The target is a dienelactone hydrolase domain-containing protein from a Rhodospirillaceae bacterium.

Target sequence: MNGSESEILFNNRSISSYFSASRGSAAPGMGIVVVSAIFGVTDEMKKIADDLALEGYPTVVPDMFWRIDPGPLPSDPAGYQQGIARVKDYDRDEGLQYVVAATDFLKLQPSCNGRIAIMGFCFGGAFALLGATRLGIDASISFHGTDVGRHLDEFPKATCPLSFHYGDNDEVAPMSEVNRIIDACGELDNAEIFIYPGAQHAYMFPSRGDIYDPGAAKLSWQRALEFLDRVRS

Starting minibinder: MKVRRYLIIEIPDDDDELPPSIPGRVPRRKLKKLLKRYGVSDDLLEELDENDRVEFKKDGKTIIIYAEEVEV

Predicted complex (target, then binder):
Amino acid sequence: MNGSESEILFNNRSISSYFSASRGSAAPGMGIVVVSAIFGVTDEMKKIADDLALEGYPTVVPDMFWRIDPGPLPSDPAGYQQGIARVKDYDRDEGLQYVVAATDFLKLQPSCNGRIAIMGFCFGGAFALLGATRLGIDASISFHGTDVGRHLDEFPKATCPLSFHYGDNDEVAPMSEVNRIIDACGELDNAEIFIYPGAQHAYMFPSRGDIYDPGAAKLSWQRALEFLDRVRS
Amino acid sequence: MKVRRYLIIEIPDDDDELPPSIPGRVPRRKLKKLLKRYGVSDDLLEELDENDRVEFKKDGKTIIIYAEEVEV
């Protein structure tokens, strides 16, 4: 069974989203907010939500661009340029309110047990971190997260488990930034980080052609599922 | 100032679709917690202290650990 288009209530307005109710267990599971890359709620993001739901995690993917530039973008040069444009002056405080609305949506679903994780990709990685440091969520996972290094001073505020995944050939999150994230994670008992030699920015996504790294994607996804299994209750 | 850190490398032995990876550079206290999770003996810590390197196999992986001095 596949998920569905859904509406997240936000201040008497609606945030377009994709929601996949958990199908892998009879009992309610931890809810997951997936915060997308700059391309928005693409078919790849919907598949990720469906895969998590099959593992027993009800999952919602809000369109973080619902107000300013709604809808998914193609992964071609024009789509990339439009994606860059829509994140350029993005109001992250307002974006975090959208994430709060998405967590509230999940907590109302019968398939959600009230616990919340945030899984972020690229642009969404900062929201997974800020969810942990500012919103008190139950787990944070991110893949090739951008701008995470801008929040190193907040890392000690996160008391939930954190999981970070980076390639060492990432031109958007260069090793100079990633090394600082590694060091911050090393000082925390609740943080893990994994580096995948040779992997580039957005290595998780088959739509990215030669950038896609199927080995690194498979291993990092396996680790994300193992992480979620450890923290689910 | 220089402190000791431990670089960990994991190499899957029996799944050629999976790449090597680096599960961080950690202080000794986190290394001890990791080794406990692997279920390996404290004898590896003694070898690591003596040689700045240890290698072992666990759960279908080769684990290599290097001791390093890093600036803080």

Nothing here rests on measurement: every structure and every effect on binding is predicted.

Q: Is predicted binding impaired by swapping R29Q and R37K into the binder?

A: Yes, impaired, and the starting design remains the current lead. In the binder's first helix, R29 forms a salt bridge with target D189 and a hydrogen bond to the backbone of target E187, while R37 sits near the target's like-charged R230. The candidate cannot be placed reliably. Losing the charge at 29 may be responsible, but the swaps are not separated.

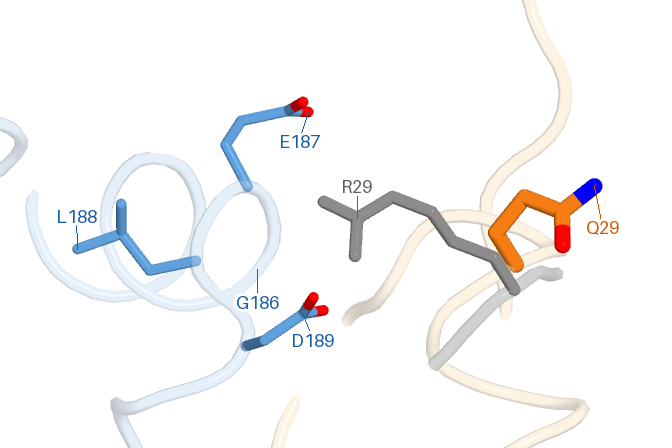
R29Q beside target E187 and D189, with the old side chain gray, the new one orange and target residues blue. Throughout, dashed lines are the polar contacts of just the one model drawn; the text follows the consensus of the predictions, so the two can differ.

Q: Does I22D increase predicted binding, decrease it or leave it unchanged?

A: It decreases sharply, and the swap is dropped. I22, in the binder's second strand, pairs backbone to backbone with target I195. With aspartate, no dependable pose emerges, perhaps because it is a poor strand former and brings charge to a hydrophobic neighbor.

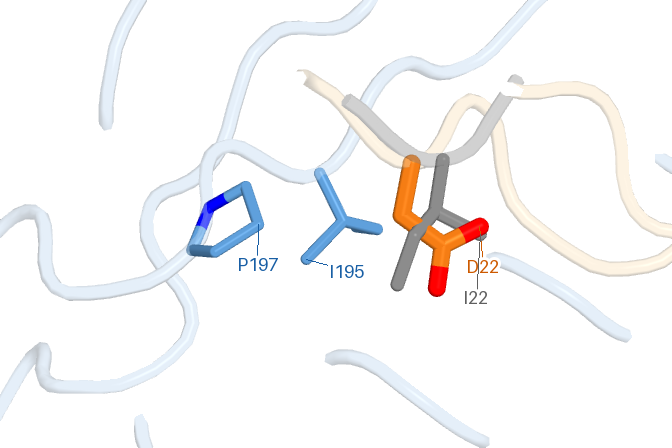
I22D with target I195 and P197.

Q: Before we order E10L, is it expected to hurt binding?

A: Yes, predicted binding suffers badly, so we keep E10. From the binder's first strand it forms a salt bridge with target R223. Leucine cannot pair with that charge, which may explain why the binding mode becomes uncertain.

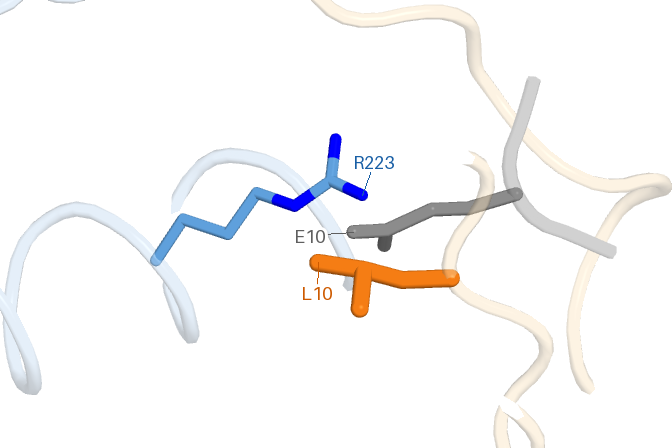
E10L with target R223.

Q: Do E17D and P23W together impair predicted binding?

A: Not at all; it's enhanced, and this candidate becomes the current lead. In the binder's loop, D17 keeps the salt bridge that E17 makes with target K218. In the second strand, P23 rests against target F194, whereas W23 covers both F194 and E192. The broad aromatic ring plausibly helps, though neither swap is tried alone.

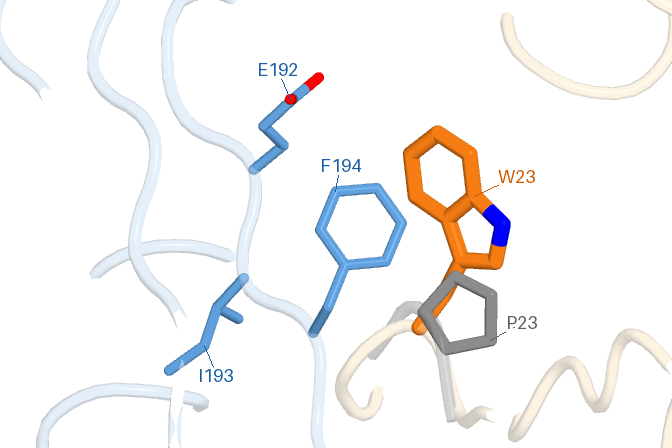
P23W with target E192, I193 and F194.

Q: How would you classify predicted binding with I22L and P27R: increased, decreased or unchanged?

A: Essentially unchanged, so the current lead stays. L22 keeps the backbone pairing with target I195 and leans on I195 and P197. In the loop, P27 lies against target G186, while R27 reaches E187 and forms a salt bridge with D189. However, binder R29 loses its hydrogen bond to E187, and binder K30 its contact with G186. Gains and losses may cancel.

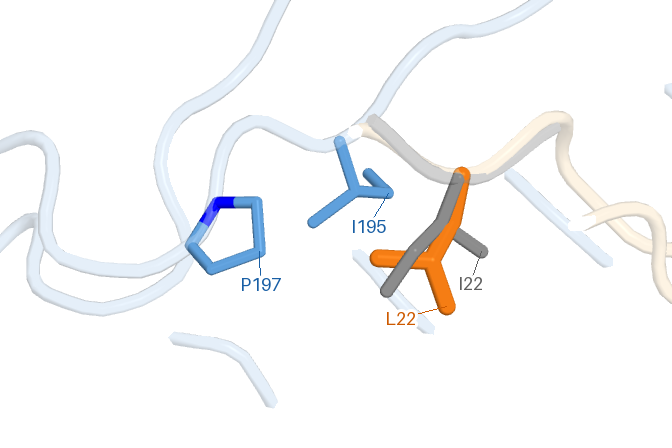
I22L with target I195 and P197.

Q: Would ordering L18G cost us any predicted binding?

A: Yes, it suffers, and L18 stays. This binder loop residue nestles against K218 and L219 on a target helix, and glycine has no side chain to do so. Binder D15 also loses its salt bridge to K218. A new hydrogen bond from binder R25 to target N179 apparently does not compensate.

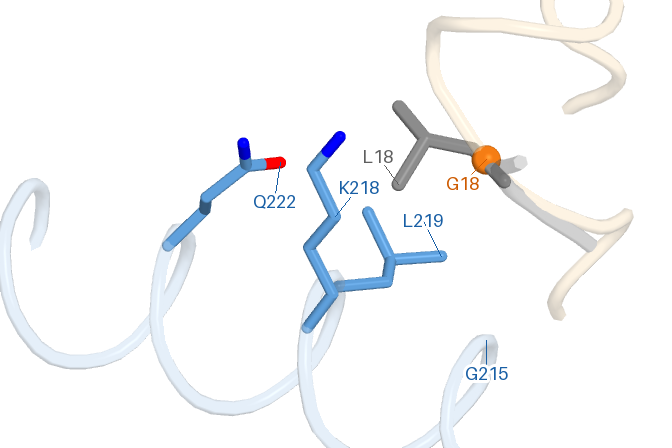
L18G with target K218 and L219.

Q: Is modelled binding impaired by R29F with K30Q?

A: Yes, severely; the candidate has no trustworthy pose and is discarded. Binder R29 pairs with target D189, and K30 hydrogen-bonds to the backbone of target C185, L188 and A191, where a helix ends. Exposed carbonyls and a nearby acid suit positive side chains, so removing both charges is a likely cause.

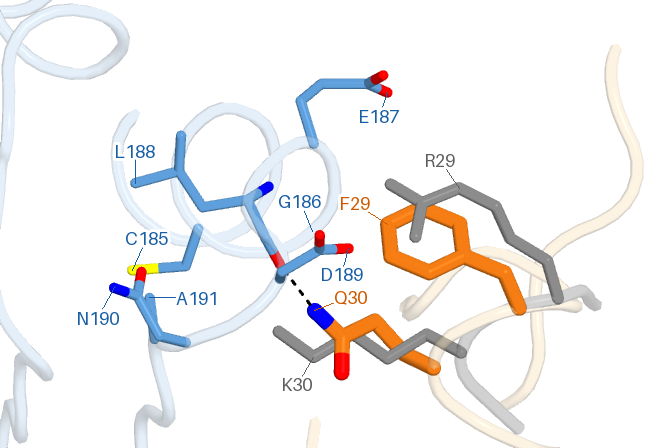
K30Q and R29F with target C185 through A191.

Q: With P27N, is predicted binding increased, decreased or unchanged?

A: Increased, giving a new current lead. Proline only rests on target G186. Asparagine brings a backbone NH, which proline lacks, and hydrogen-bonds to the G186 backbone; it also bonds to and lies against target E187. Binder K30 gains contact with target L188. A small polar residue seems well matched to this helix end.

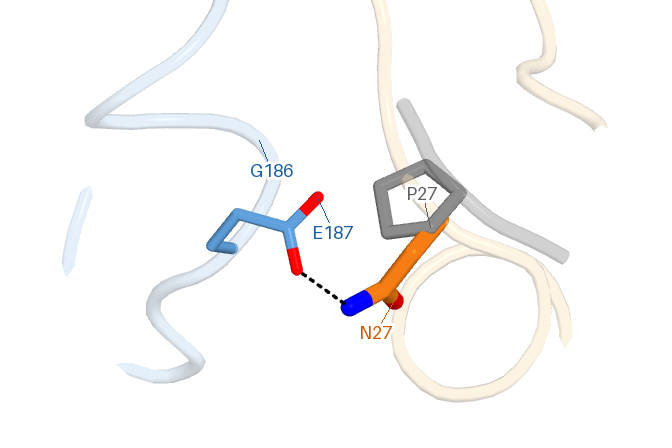
P27N with target G186 and E187.

Q: Before P19L and K30L go on the order sheet, are they expected to hurt binding?

A: Yes, greatly, and neither is kept. Binder P19 fits against target G215 and L219 and probably stiffens its loop. At 30, leucine cannot supply lysine's hydrogen bonds to the target backbone. Either change could explain why the candidate finds no clear placement.

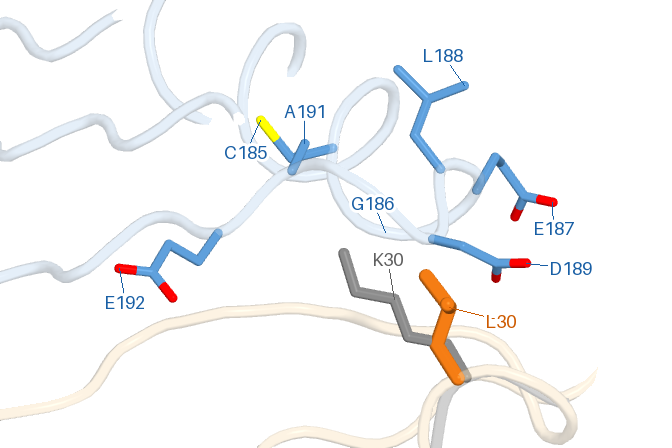
K30L, laid onto the earlier design's pose, with target C185, L188 and A191.

Q: Does Y38L impair predicted binding?

A: No, it enhances it, and the swap joins the current lead. Neither tyrosine nor leucine at this position in the binder's first helix touches the target steadily, so the contacts do not explain the gain.

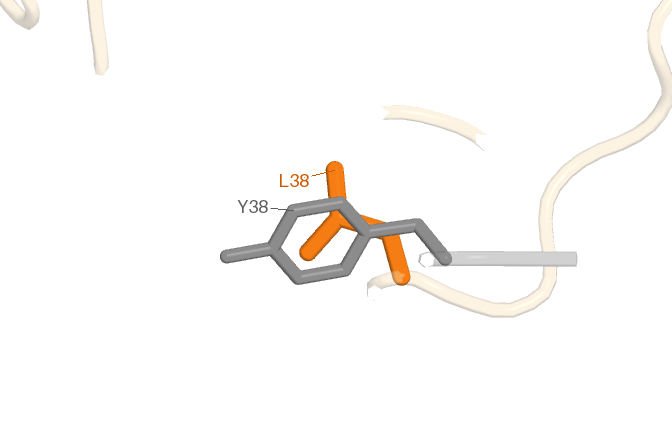
Y38L, with no target residue close enough to show.

Q: Classify the predicted effect of V26M, K32E and L44V on binding: up, down or unchanged?

A: Up, and all three are carried forward. In the loop, V26 sits against target G186, which M26 only grazes. Helix positions 32 and 44 have no lasting target contact before or after. Elsewhere, binder G24 gains a backbone hydrogen bond with target I193 and K30 meets target D189, while I22 and K33 lose packing on I195 and D189 respectively. Longer strand pairing may help, but no single swap can take credit.

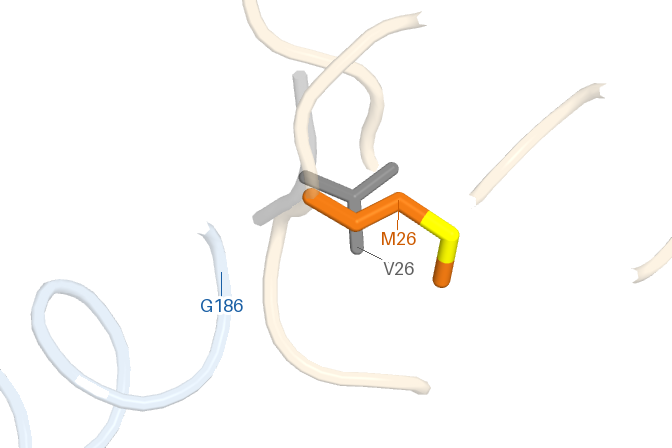
V26M with target G186.

Q: If we order L7Y with D16P, should we expect binding to suffer?

A: No, the pair is predicted to help and enters the current lead. Position 7 in the first strand and position 16 in the loop make no steady target contact either way. Binder D15, however, regains its salt bridge with target K218. Proline might steady that loop, although its effect is not isolated.

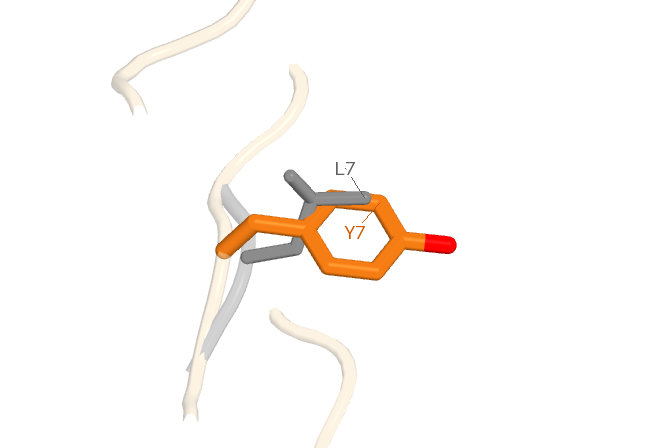
L7Y, with no target residue near enough to draw.

Q: Is predicted binding impaired by P19L with G24F?

A: Yes, heavily, so the current lead stands. Binder P19 contacts target G215 and L219, and G24 pairs with the backbone of target I193. The candidate's pose is unresolved. Phenylalanine may crowd that close approach, but P19L appears in an earlier large drop too and could account for this one.

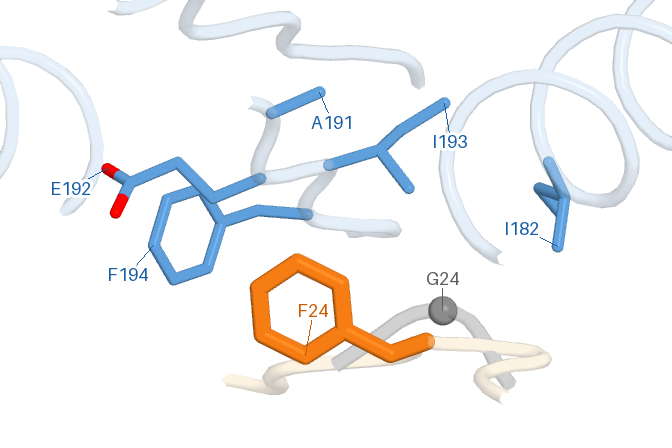
G24F with target I182, I193 and F194.

Q: Do S21A and I22P raise predicted binding, lower it or leave it alone?

A: They lower it greatly and are set aside. In the second strand, A21 still touches target Y196, but bonds to target R223 through its backbone, having lost serine's hydroxyl. P22 retains a backbone bond with target I195 and touches P197. Binder R5 switches from target E187 to D183, and K30 loses packing on L188 and D189, while R29 and K33 gain contacts. Proline may strain the strand, but the contacts do not clearly explain so large a drop.

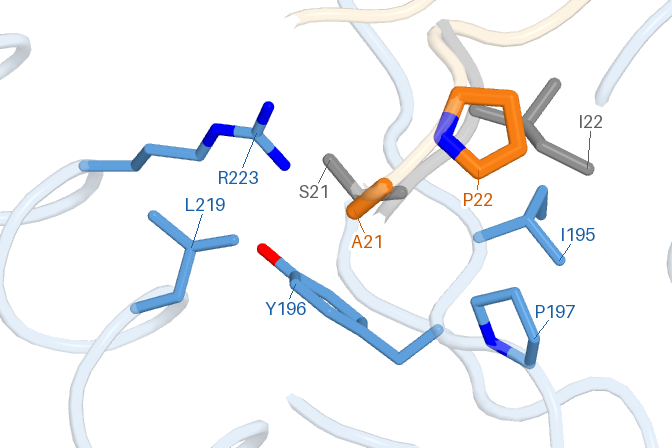
S21A and I22P with target I195, Y196, P197 and R223.

Q: Before ordering L18F, do we expect it to hurt binding?

A: Yes, predicted binding suffers greatly, and leucine stays. F18 keeps the contacts with target K218 and L219 and adds Q222, yet binder D15 loses its salt bridge to K218. The bulkier ring may displace the loop; touching more of the target need not mean fitting it better.

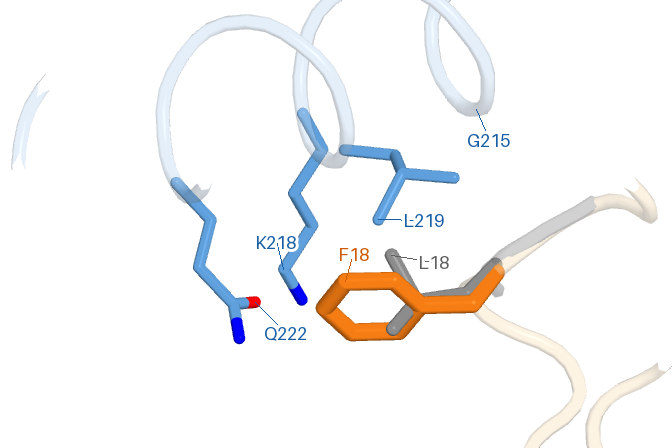
L18F with target K218, L219 and Q222.

Q: Do D15T and N27Q impair modelled binding?

A: Yes, impaired, and both are dropped. T15 gives up the salt bridge to target K218. Q27 hydrogen-bonds to the backbone of target G186 and E187 but lacks N27's backbone-to-backbone bond, and binder K30 loses contact with G186. The missing charge, the longer amide or both could be responsible.

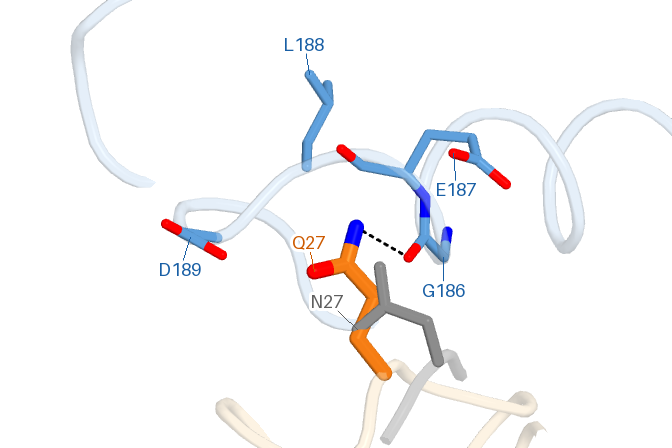
N27Q with target G186 and E187.

Q: Is predicted binding increased, decreased or unchanged by L18N?

A: Decreased by a wide margin, so the current lead holds. Where leucine lies against target K218 and L219, asparagine merely brushes L219. Binder D15 and D17 lose their salt bridges to K218, and P19 loses L219. With glycine and phenylalanine also faring worse, leucine's size and hydrophobicity together seem to seat this loop.

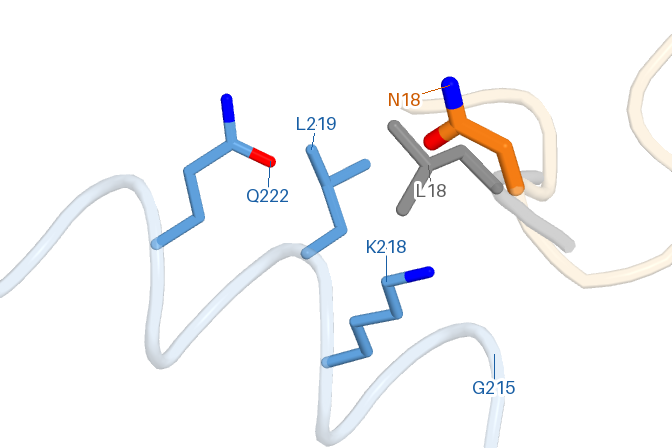
L18N with target K218 and L219.

The best design carries L7Y, D16P, E17D, P23W, V26M, P27N, K32E, Y38L and L44V. It has a confidently modelled interface and is predicted to bind far better than the start.

Final minibinder: MKVRRYYIIEIPDDDPDLPPSIWGRMNRRKLEKLLKRLGVSDDVLEELDENDRVEFKKDGKTIIIYAEEVEV

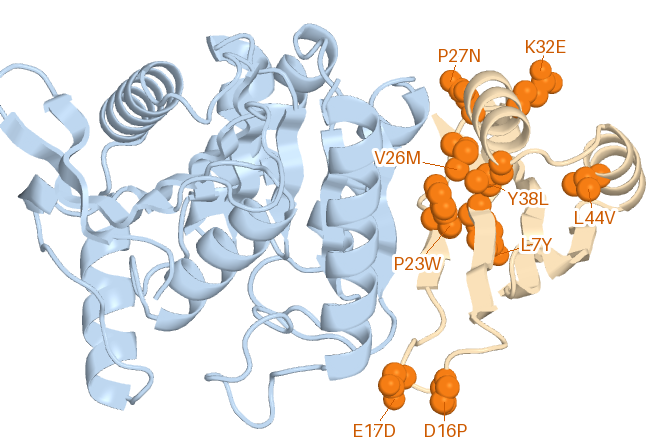
The final complex, target pale blue and binder pale orange, with side chains that differ from the start as orange spheres.

What does this target want from a binder? The predictions favor backbone pairing with target I193 and I195, with glycine at binder 24, a branched hydrophobic residue at 22, serine at 21 and tryptophan at 23 over target F194. Against target K218, L219 and R223, they favor leucine at 18, proline at 19 and acids at 10, 15 and 17. Around target C185 to D189, they favor asparagine at 27 and positive side chains at 29 and 30. The preferences at 15, 17, 19, 21, 23, 24, 29 and 30 are less certain, since those positions change only alongside others.

The predictions argue against removing those paired charges, placing aspartate or possibly proline at 22, and making 18 tiny, polar or aromatic. They also suggest exploring positions away from the interface, such as 38.